# A nanobody against a charged sheet of an RNase H domain

An exposed β-sheet is an awkward surface to bind. Its charged side chains are well solvated, and a partner must replace the water it displaces while fitting the nonpolar groups between them. The site considered here, on the RNase H type-1 domain-containing protein of Clostridium symbiosum, poses this problem with strands that mix glutamate, arginine and methionine.

Target sequence: MYEVEIRIGANANKYWGKMQFEAKNQIHKKEIEGERSASKQSNTLEALICCLKALNKPCMLSIYSTEDYIISAFQQGWLQNWQKNNWKNSQGNTIRNAEQWKELWELLKPHSRRVMKGD

Starting nanobody sequence: EVQLLESGGGEVQPGGSLRLSCAASGFTFSDNIFSWYRQAPGKQREWVSVIWPDGGAFYAESVKGRFTISRDNAKNTLYLQMSSLRAEDTAVYYCAKRKPRKSTFSKKYWGQGTLVTVKP

Here is the predicted structure of the unmutated complex.
């Protein structure tokens, strides 16, 4: 199990992520990016999904984003509540970006994580 | 100059307890993230626990419920309280620190380690 720092970002046309961890006194880095026409929020989720797909072991993740939508989902317990409520909000409507959040939930299961604001 | 000095290691029986300390100097203690790692003979170094400046703490699944990480900002000292020790916990234990950064990856600094031996 390793500590991994992940930094993600996006705009309406692309997304990117940078990952770094240290093993055996060596620093390992990985960068991902892609083109995608979607909201900044959806593209930020896509960046995180792609970063998590690159991991092959359980990790302690330090995830940094400037996107308050993402930070609040983790820090204020929205994600856990959405999962319990079949991906619906308190009014019974399917949440925005539900398919990405479902995928992210599954990808996160083997990991511990903390999500922080940072650019 | 950053210095991290671990102490408190030793020999214990299974089920016993130890408290490790990591004395820090050469940087501002209160705004740093601290971690414990361990390395068993012939194994890779593995993460054990992390504590953030706000006191938020996380643990590897293998130690959750048995180990408690804590920090004393007044004494510039990081602690690891270990209880219900098992033979599998035998390792050299290292403290490490990094400073949170908004836009760049942090650099990790390491102590020299302290040996914990849990007799079979």
């Amino acid at each position: 199990m390793y500590e991994v720092e992940i930094r993600i970002g996006a705009n309406a046309n692309k997304y990117w992520g940078k990952m770094q961890f240290e093993a055996k006194n060596q620093i390992h880095k990985k960068e991902i990016e892609g083109e995608r026409s979607a909201s900044k929020q959806s593209n930020t989720l896509e960046a995180l999904i792609c970063c998590l797909k690159a991991l092959n072991k359980p990790c302690m993740l330090s995830i940094y984003s400037t996107e308050d939508y993402i930070i609040s989902a983790f820090q204020q317990g929205w994600l856990q509540n959405w999962q319990k409520n079949n991906w619906k909000n308190s009014q019974g409507n399917t949440i925005r970006n539900a398919e990405q959040w479902k995928e992210l939930w599954e990808l996160l299961k083997p990991h511990s994580r903390r999500v922080m604001k940072g650019d | 100059e950053v210095q991290l000095l671990e102490s408190g290691g030793g020999e214990v029986q299974p089920g016993g307890s130890l408290r490790l300390s990591c004395a820090a100097s050469g940087f501002t203690f209160s705004d740093n993230i601290f971690s414990w790692y361990r390395q068993a003979p012939g194994k890779q170094r593995e993460w054990v626990s992390v504590i953030w400046p706000d006191g938020g703490a996380f643990y590897a699944e293998s130690v959750k419920g048995r180990f408690t990480i804590s920090r004393d900002n007044a004494k510039n000292t990081l602690y690891l309280q270990m209880s219900s020790l098992r033979a599998e916990d035998t390792a050299v234990y290292y403290c490490a620190k990094r400073k949170p950064r908004k836009s760049t990856f942090s650099k990790k600094y390491w102590g020299q380690g302290t040996l914990v031996t849990v007799k079979p």

Residues are numbered sequentially along each chain, without an antibody numbering scheme. Each mutant of the binder is compared with the incumbent, the best design so far. All structures and effects on binding come from computational prediction, and none is measured.

## CDR3 and the acidic strand

For the binder carrying S to Y at position 103 and T to E at position 104, predicted association is about on par with the starting design, which remains the incumbent. In CDR3, S103 only grazes the target, whereas Y103 lies against target D119 and hydrogen-bonds to it. E104 keeps the backbone hydrogen bond to target R7. The added contact brings no evident net gain.

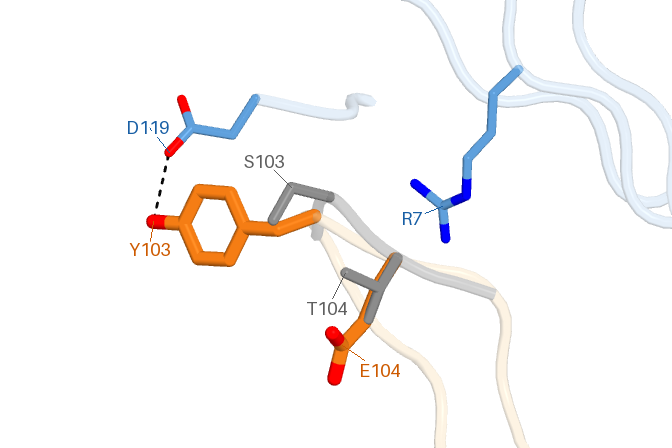
S to Y at position 103 and T to E at position 104 near target R7 and D119, with old side chains gray, new ones orange and target residues blue. Throughout, dashed lines are the polar contacts of just the one model drawn; a bond that most other predictions lack is treated as absent in the text.

With F to W at position 58 and R to N at position 98, the binder is expected to bind far less avidly. In the incumbent, F58 of CDR2 rests on target M60 and R114, while R98 of CDR3 forms a salt bridge with target E3 and a hydrogen bond with target S62. The mutant cannot be placed reliably, and either added bulk or lost charge could be responsible.

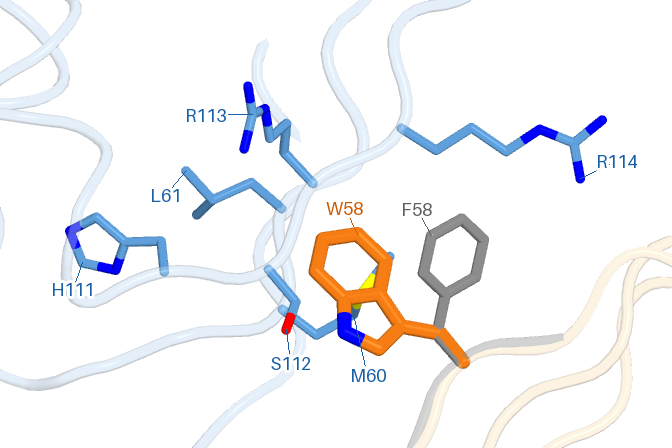
F to W at position 58, overlaid on the earlier pose, with target M60, L61 and H111 to R114.

The mutant with T to G at position 104 is predicted to be a far better binder and becomes the incumbent. Its backbone bonds to target R7 just as before, so the contacts do not explain the gain. Glycine may let the loop adopt a conformation that is strained with threonine or glutamate.

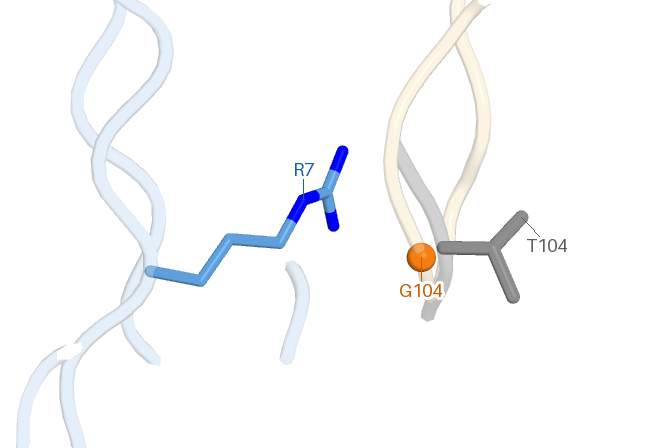
T to G at position 104 beside target R7.

When V to K at position 50 and R to S at position 98 are set against the incumbent, computed binding is inferior. V50 of CDR2 touches target E3 and M60; K50 instead pairs with E3 and hydrogen-bonds to target S62. S98, however, gives up the arginine's bonds to target E3, E5 and S62. The lysine seems to replace only part of that network.

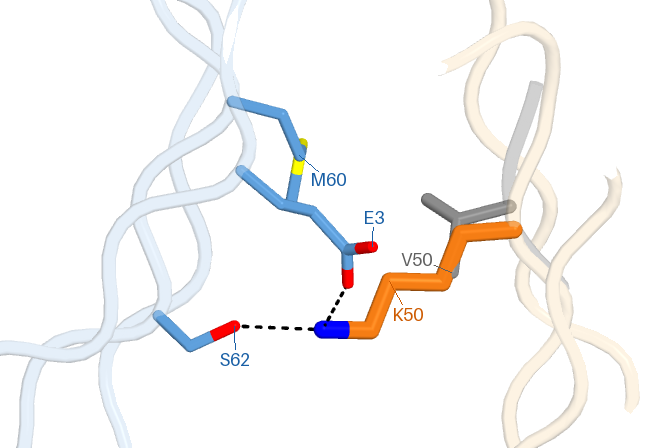
V to K at position 50 with target E3, M60 and S62.

## The aromatic contacts and the CDR3 backbone

The mutant with W to A at position 52 and F to Y at position 105 is modelled as a severely compromised binder. In the incumbent, W52 of CDR2 covers target R114 and M116, and F105 of CDR3 lies across target E5, R7 and K18 to Q20. No dependable complex emerges. Removing the indole is the larger chemical change, but the added hydroxyl may also contribute.

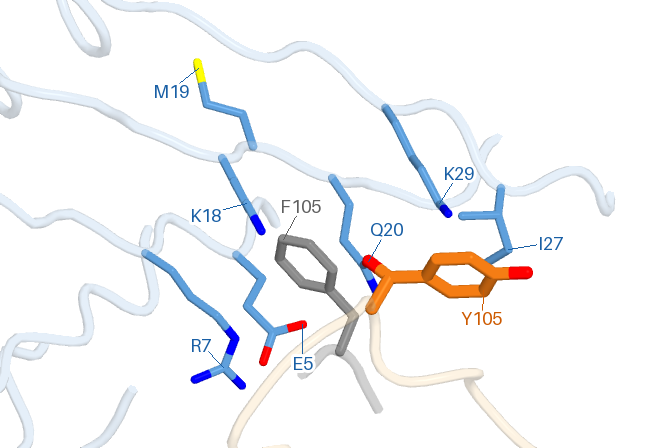
F to Y at position 105 among target E5, R7, K18 to Q20, I27 and K29.

As far as predicted binding goes, R to T at position 98 with K to H at position 102 is highly detrimental. Threonine cannot reproduce the salt bridges to target E3 and E5, and histidine might disturb the CDR3 backbone where K102 bonds to target R7 and D119. The mutant's placement is too uncertain to distinguish these effects.

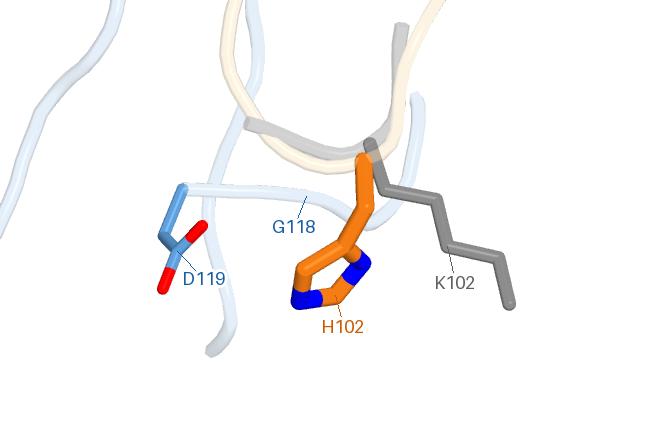
K to H at position 102, overlaid on the earlier pose, with target G118 and D119.

For the binder carrying R to Q at position 101 and K to N at position 102, modelled association is disfavored relative to the incumbent. The backbone bonds to target R7 and D119 survive, but binder F58 leaves target R114 and binder R98 loses target E5. Removing positive charge may reduce the loop's attraction to nearby acidic groups.

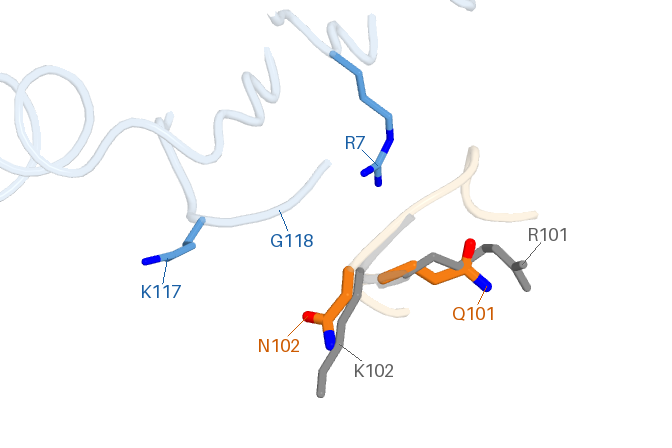
R to Q at position 101 and K to N at position 102 near target R7, K117 and G118.

## Polar contacts across the three loops

With S to N at position 35 and K to H at position 102, the binder is predicted to hold the target far less avidly. S35 of CDR1 hydrogen-bonds to target E3, and the larger asparagine may crowd that site. Histidine again replaces a residue whose backbone engages target R7 and D119. Without a trustworthy structure, the cause stays open.

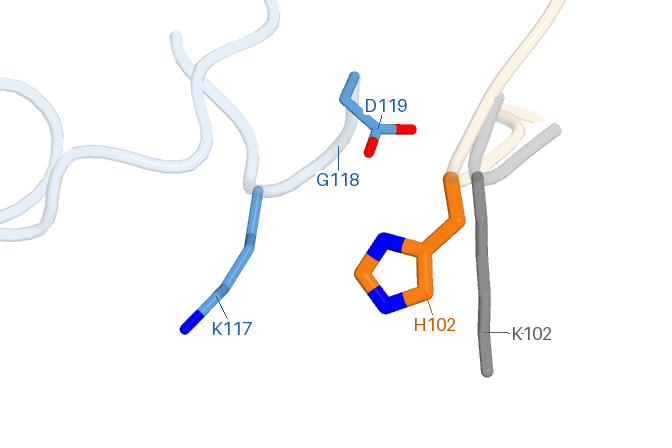
K to H at position 102 with target K117, G118 and D119.

The mutant with D to Q at position 54 and G to E at position 104 is computed to be a far worse binder. In CDR2, neutral Q54 loses the aspartate's salt bridge to target R114, and binder F58 and V50 lose their packing against target R114 and E3, respectively. E104 retains the backbone bond to target R7 but presumably forfeits the advantage of glycine.

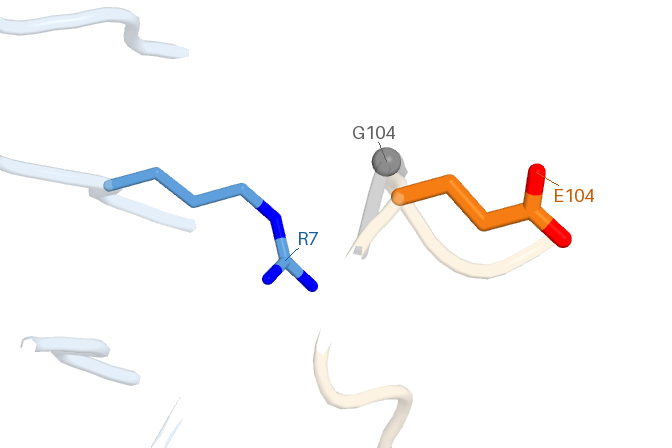
G to E at position 104 beside target R7.

Set against the incumbent, S to H at position 35 with K to F at position 108 gives greatly inferior predicted binding. H35 still hydrogen-bonds to target E3, but F108 in CDR3 merely brushes the glutamate with which lysine forms a salt bridge. Binder Y37 and V50 also cease to pack against it, suggesting that this carboxylate is poorly served by bulkier, uncharged neighbors.

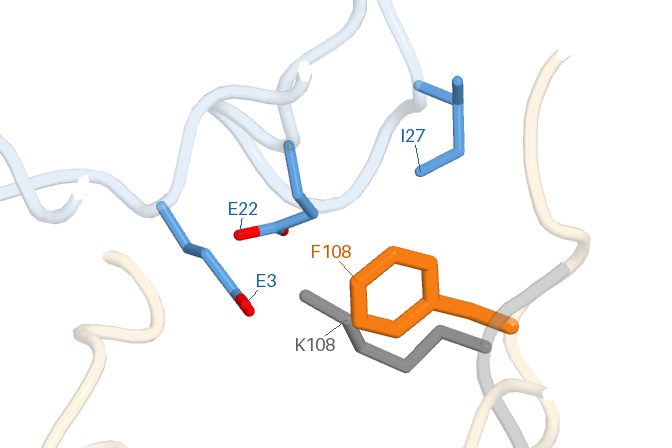
K to F at position 108 with target E3, E22 and I27.

## CDR2 and CDR3 on either side of the sheet

The mutant with F to V at position 58 and Y to I at position 59 is modelled as an improved binder, and both changes join G104 in the incumbent. V58 keeps target M60 but releases R114, while I59, like the tyrosine, scarcely reaches target S112. Elsewhere, binder W47 gains target S112, and binder F105 gains target I27 and a backbone bond to Q20. Binder V50, R98 and K102 lose contacts with target E3, S62 and D119, respectively. This exchange offers no clear explanation, and neither change can be credited alone.

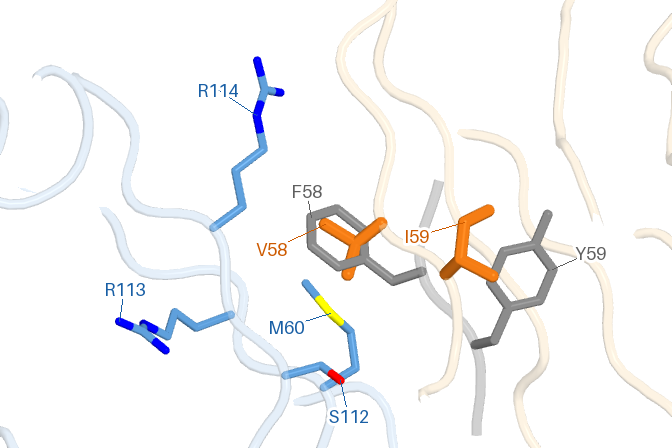
F to V at position 58 and Y to I at position 59 with target M60 and S112 to R114.

For expected binding, W to F at position 52 with V to F at position 58 is strongly detrimental. The incumbent's W52 spans target M60, R114 and M116, with V58 also on M60; the mutant has no reliable arrangement. Since earlier incumbents accommodate F58, suspicion falls on the smaller ring at position 52, although that change is not isolated.

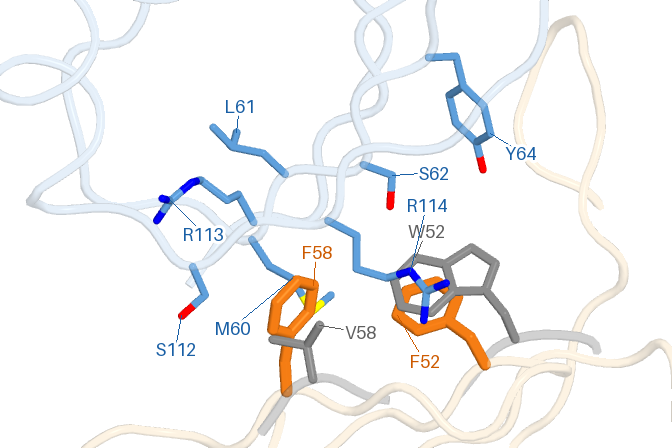
W to F at position 52 and V to F at position 58 near target M60, S62, Y64 and R114.

For the binder carrying D to G at position 54 and R to L at position 98, predicted association is heavily disfavored. The changes remove the charges that pair with target R114 and E5, respectively. No convincing pose results, plausibly because both loops lose an electrostatic anchor.

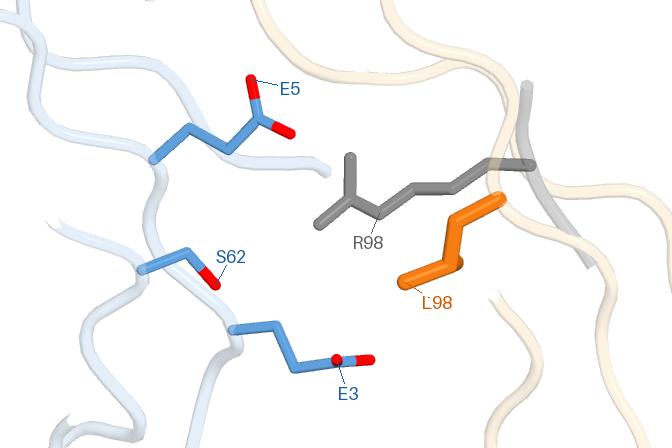
R to L at position 98, overlaid on the earlier pose, with target E3, E5 and S62.

With F to K at position 105 and K to R at position 108, the binder is expected to bind much less avidly. F105 lies against target E5, Q20 and I27, whereas K105 only skims Q20. R108 keeps the lysine's contacts with target E22 and adds salt bridges to E3 and E22, while binder R98 regains target E3. These ion pairs apparently cannot make up for the lost aromatic packing.

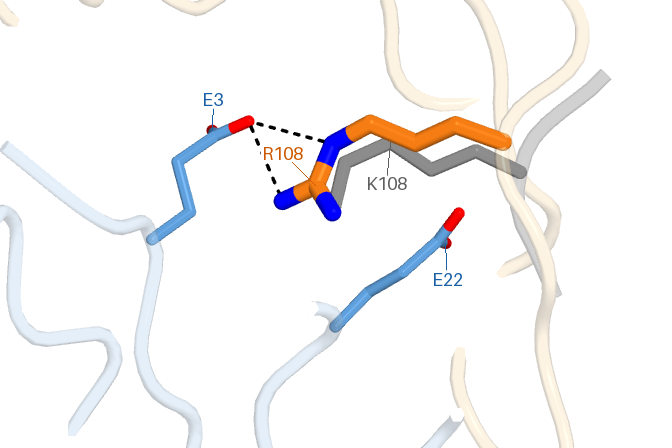
K to R at position 108 with target E3 and E22.

The mutant with G to W at position 56 and R to Q at position 101 is a far worse binder in the prediction. W56 in CDR2 leans on target R114, which glycine hardly reaches, and Q101 preserves the backbone bond to target R7. Although binder V58 and R98 gain contacts, binder Y37, W47 and F105 lose some. Added bulk, lost charge or both may be at fault.

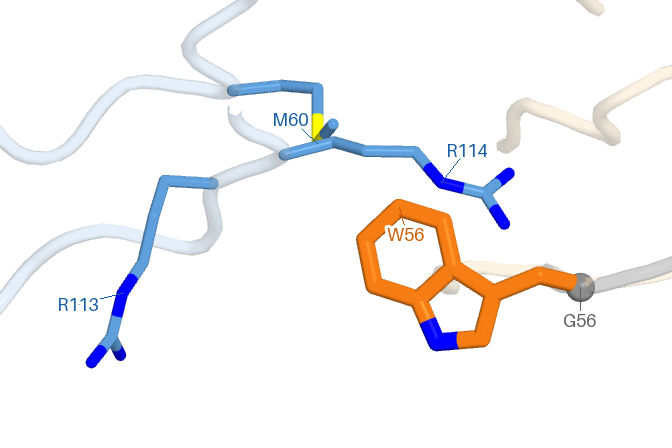
G to W at position 56, with the old binder overlaid on the new pose, near target M60, R113 and R114.

When G to E at position 56 and V to F at position 58 are set against the incumbent, computed binding is superior, and both are kept. E56 forms a salt bridge with target R114, and F58 extends from target M60 onto R113 and R114. The pose shifts: binder W47 regains its backbone bond to target M1, and binder V50 and R98 return to target E3, while the contacts that W47 and F105 acquired alongside V58 disappear. Carboxylate and ring plausibly complement the target arginine's charged tip and aliphatic stem, but their contributions are not separated.

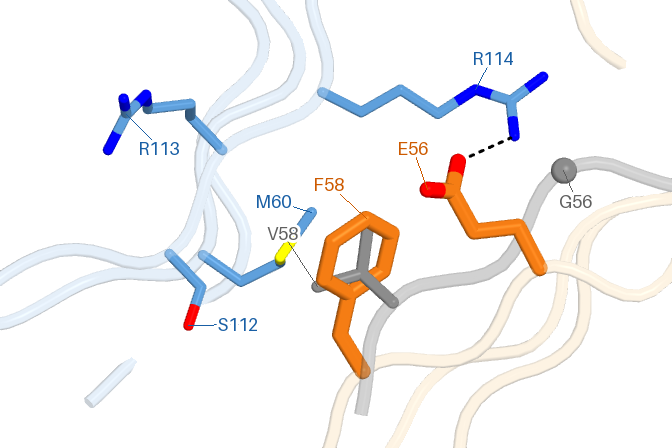
G to E at position 56 and V to F at position 58 with target M60 and S112 to R114.

## The interface as a whole

This last mutant is the best of the series, with a confidently modelled interface and far better predicted binding than the start. It carries G to E at position 56, Y to I at position 59 and T to G at position 104, with position 58 restored to phenylalanine.

Final sequence: EVQLLESGGGEVQPGGSLRLSCAASGFTFSDNIFSWYRQAPGKQREWVSVIWPDGEAFIAESVKGRFTISRDNAKNTLYLQMSSLRAEDTAVYYCAKRKPRKSGFSKKYWGQGTLVTVKP

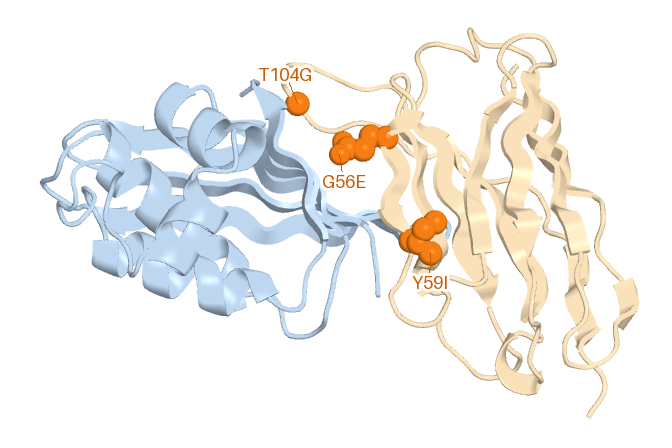
The final complex, with the target pale blue, the binder pale orange and side chains that differ from the start as orange spheres.

The predictions favor a binder that answers each charged patch with the opposite charge. Target E3 and E5 are met by cationic R98 and K108 and the hydroxyl-bearing S35, Y37 and S106, while target R114 is met by acidic D54 and E56. Aromatic binder residues supply the packing: framework W47 over the target's N-terminus and M60, W52 and F58 around target R114, and F105 across the strands near target Q20. Position 58 also accepts valine alongside I59. CDR3 holds target R7 through its backbone, with glycine preferred at position 104, the only change assessed alone.

The paired changes argue, less directly, against neutralizing binder positions 54, 98, 101, 102 or 108, enlarging S35, shrinking W52 or replacing F105 with a charged residue. They also caution against trading these features for new contacts, which do not by themselves ensure better predicted binding.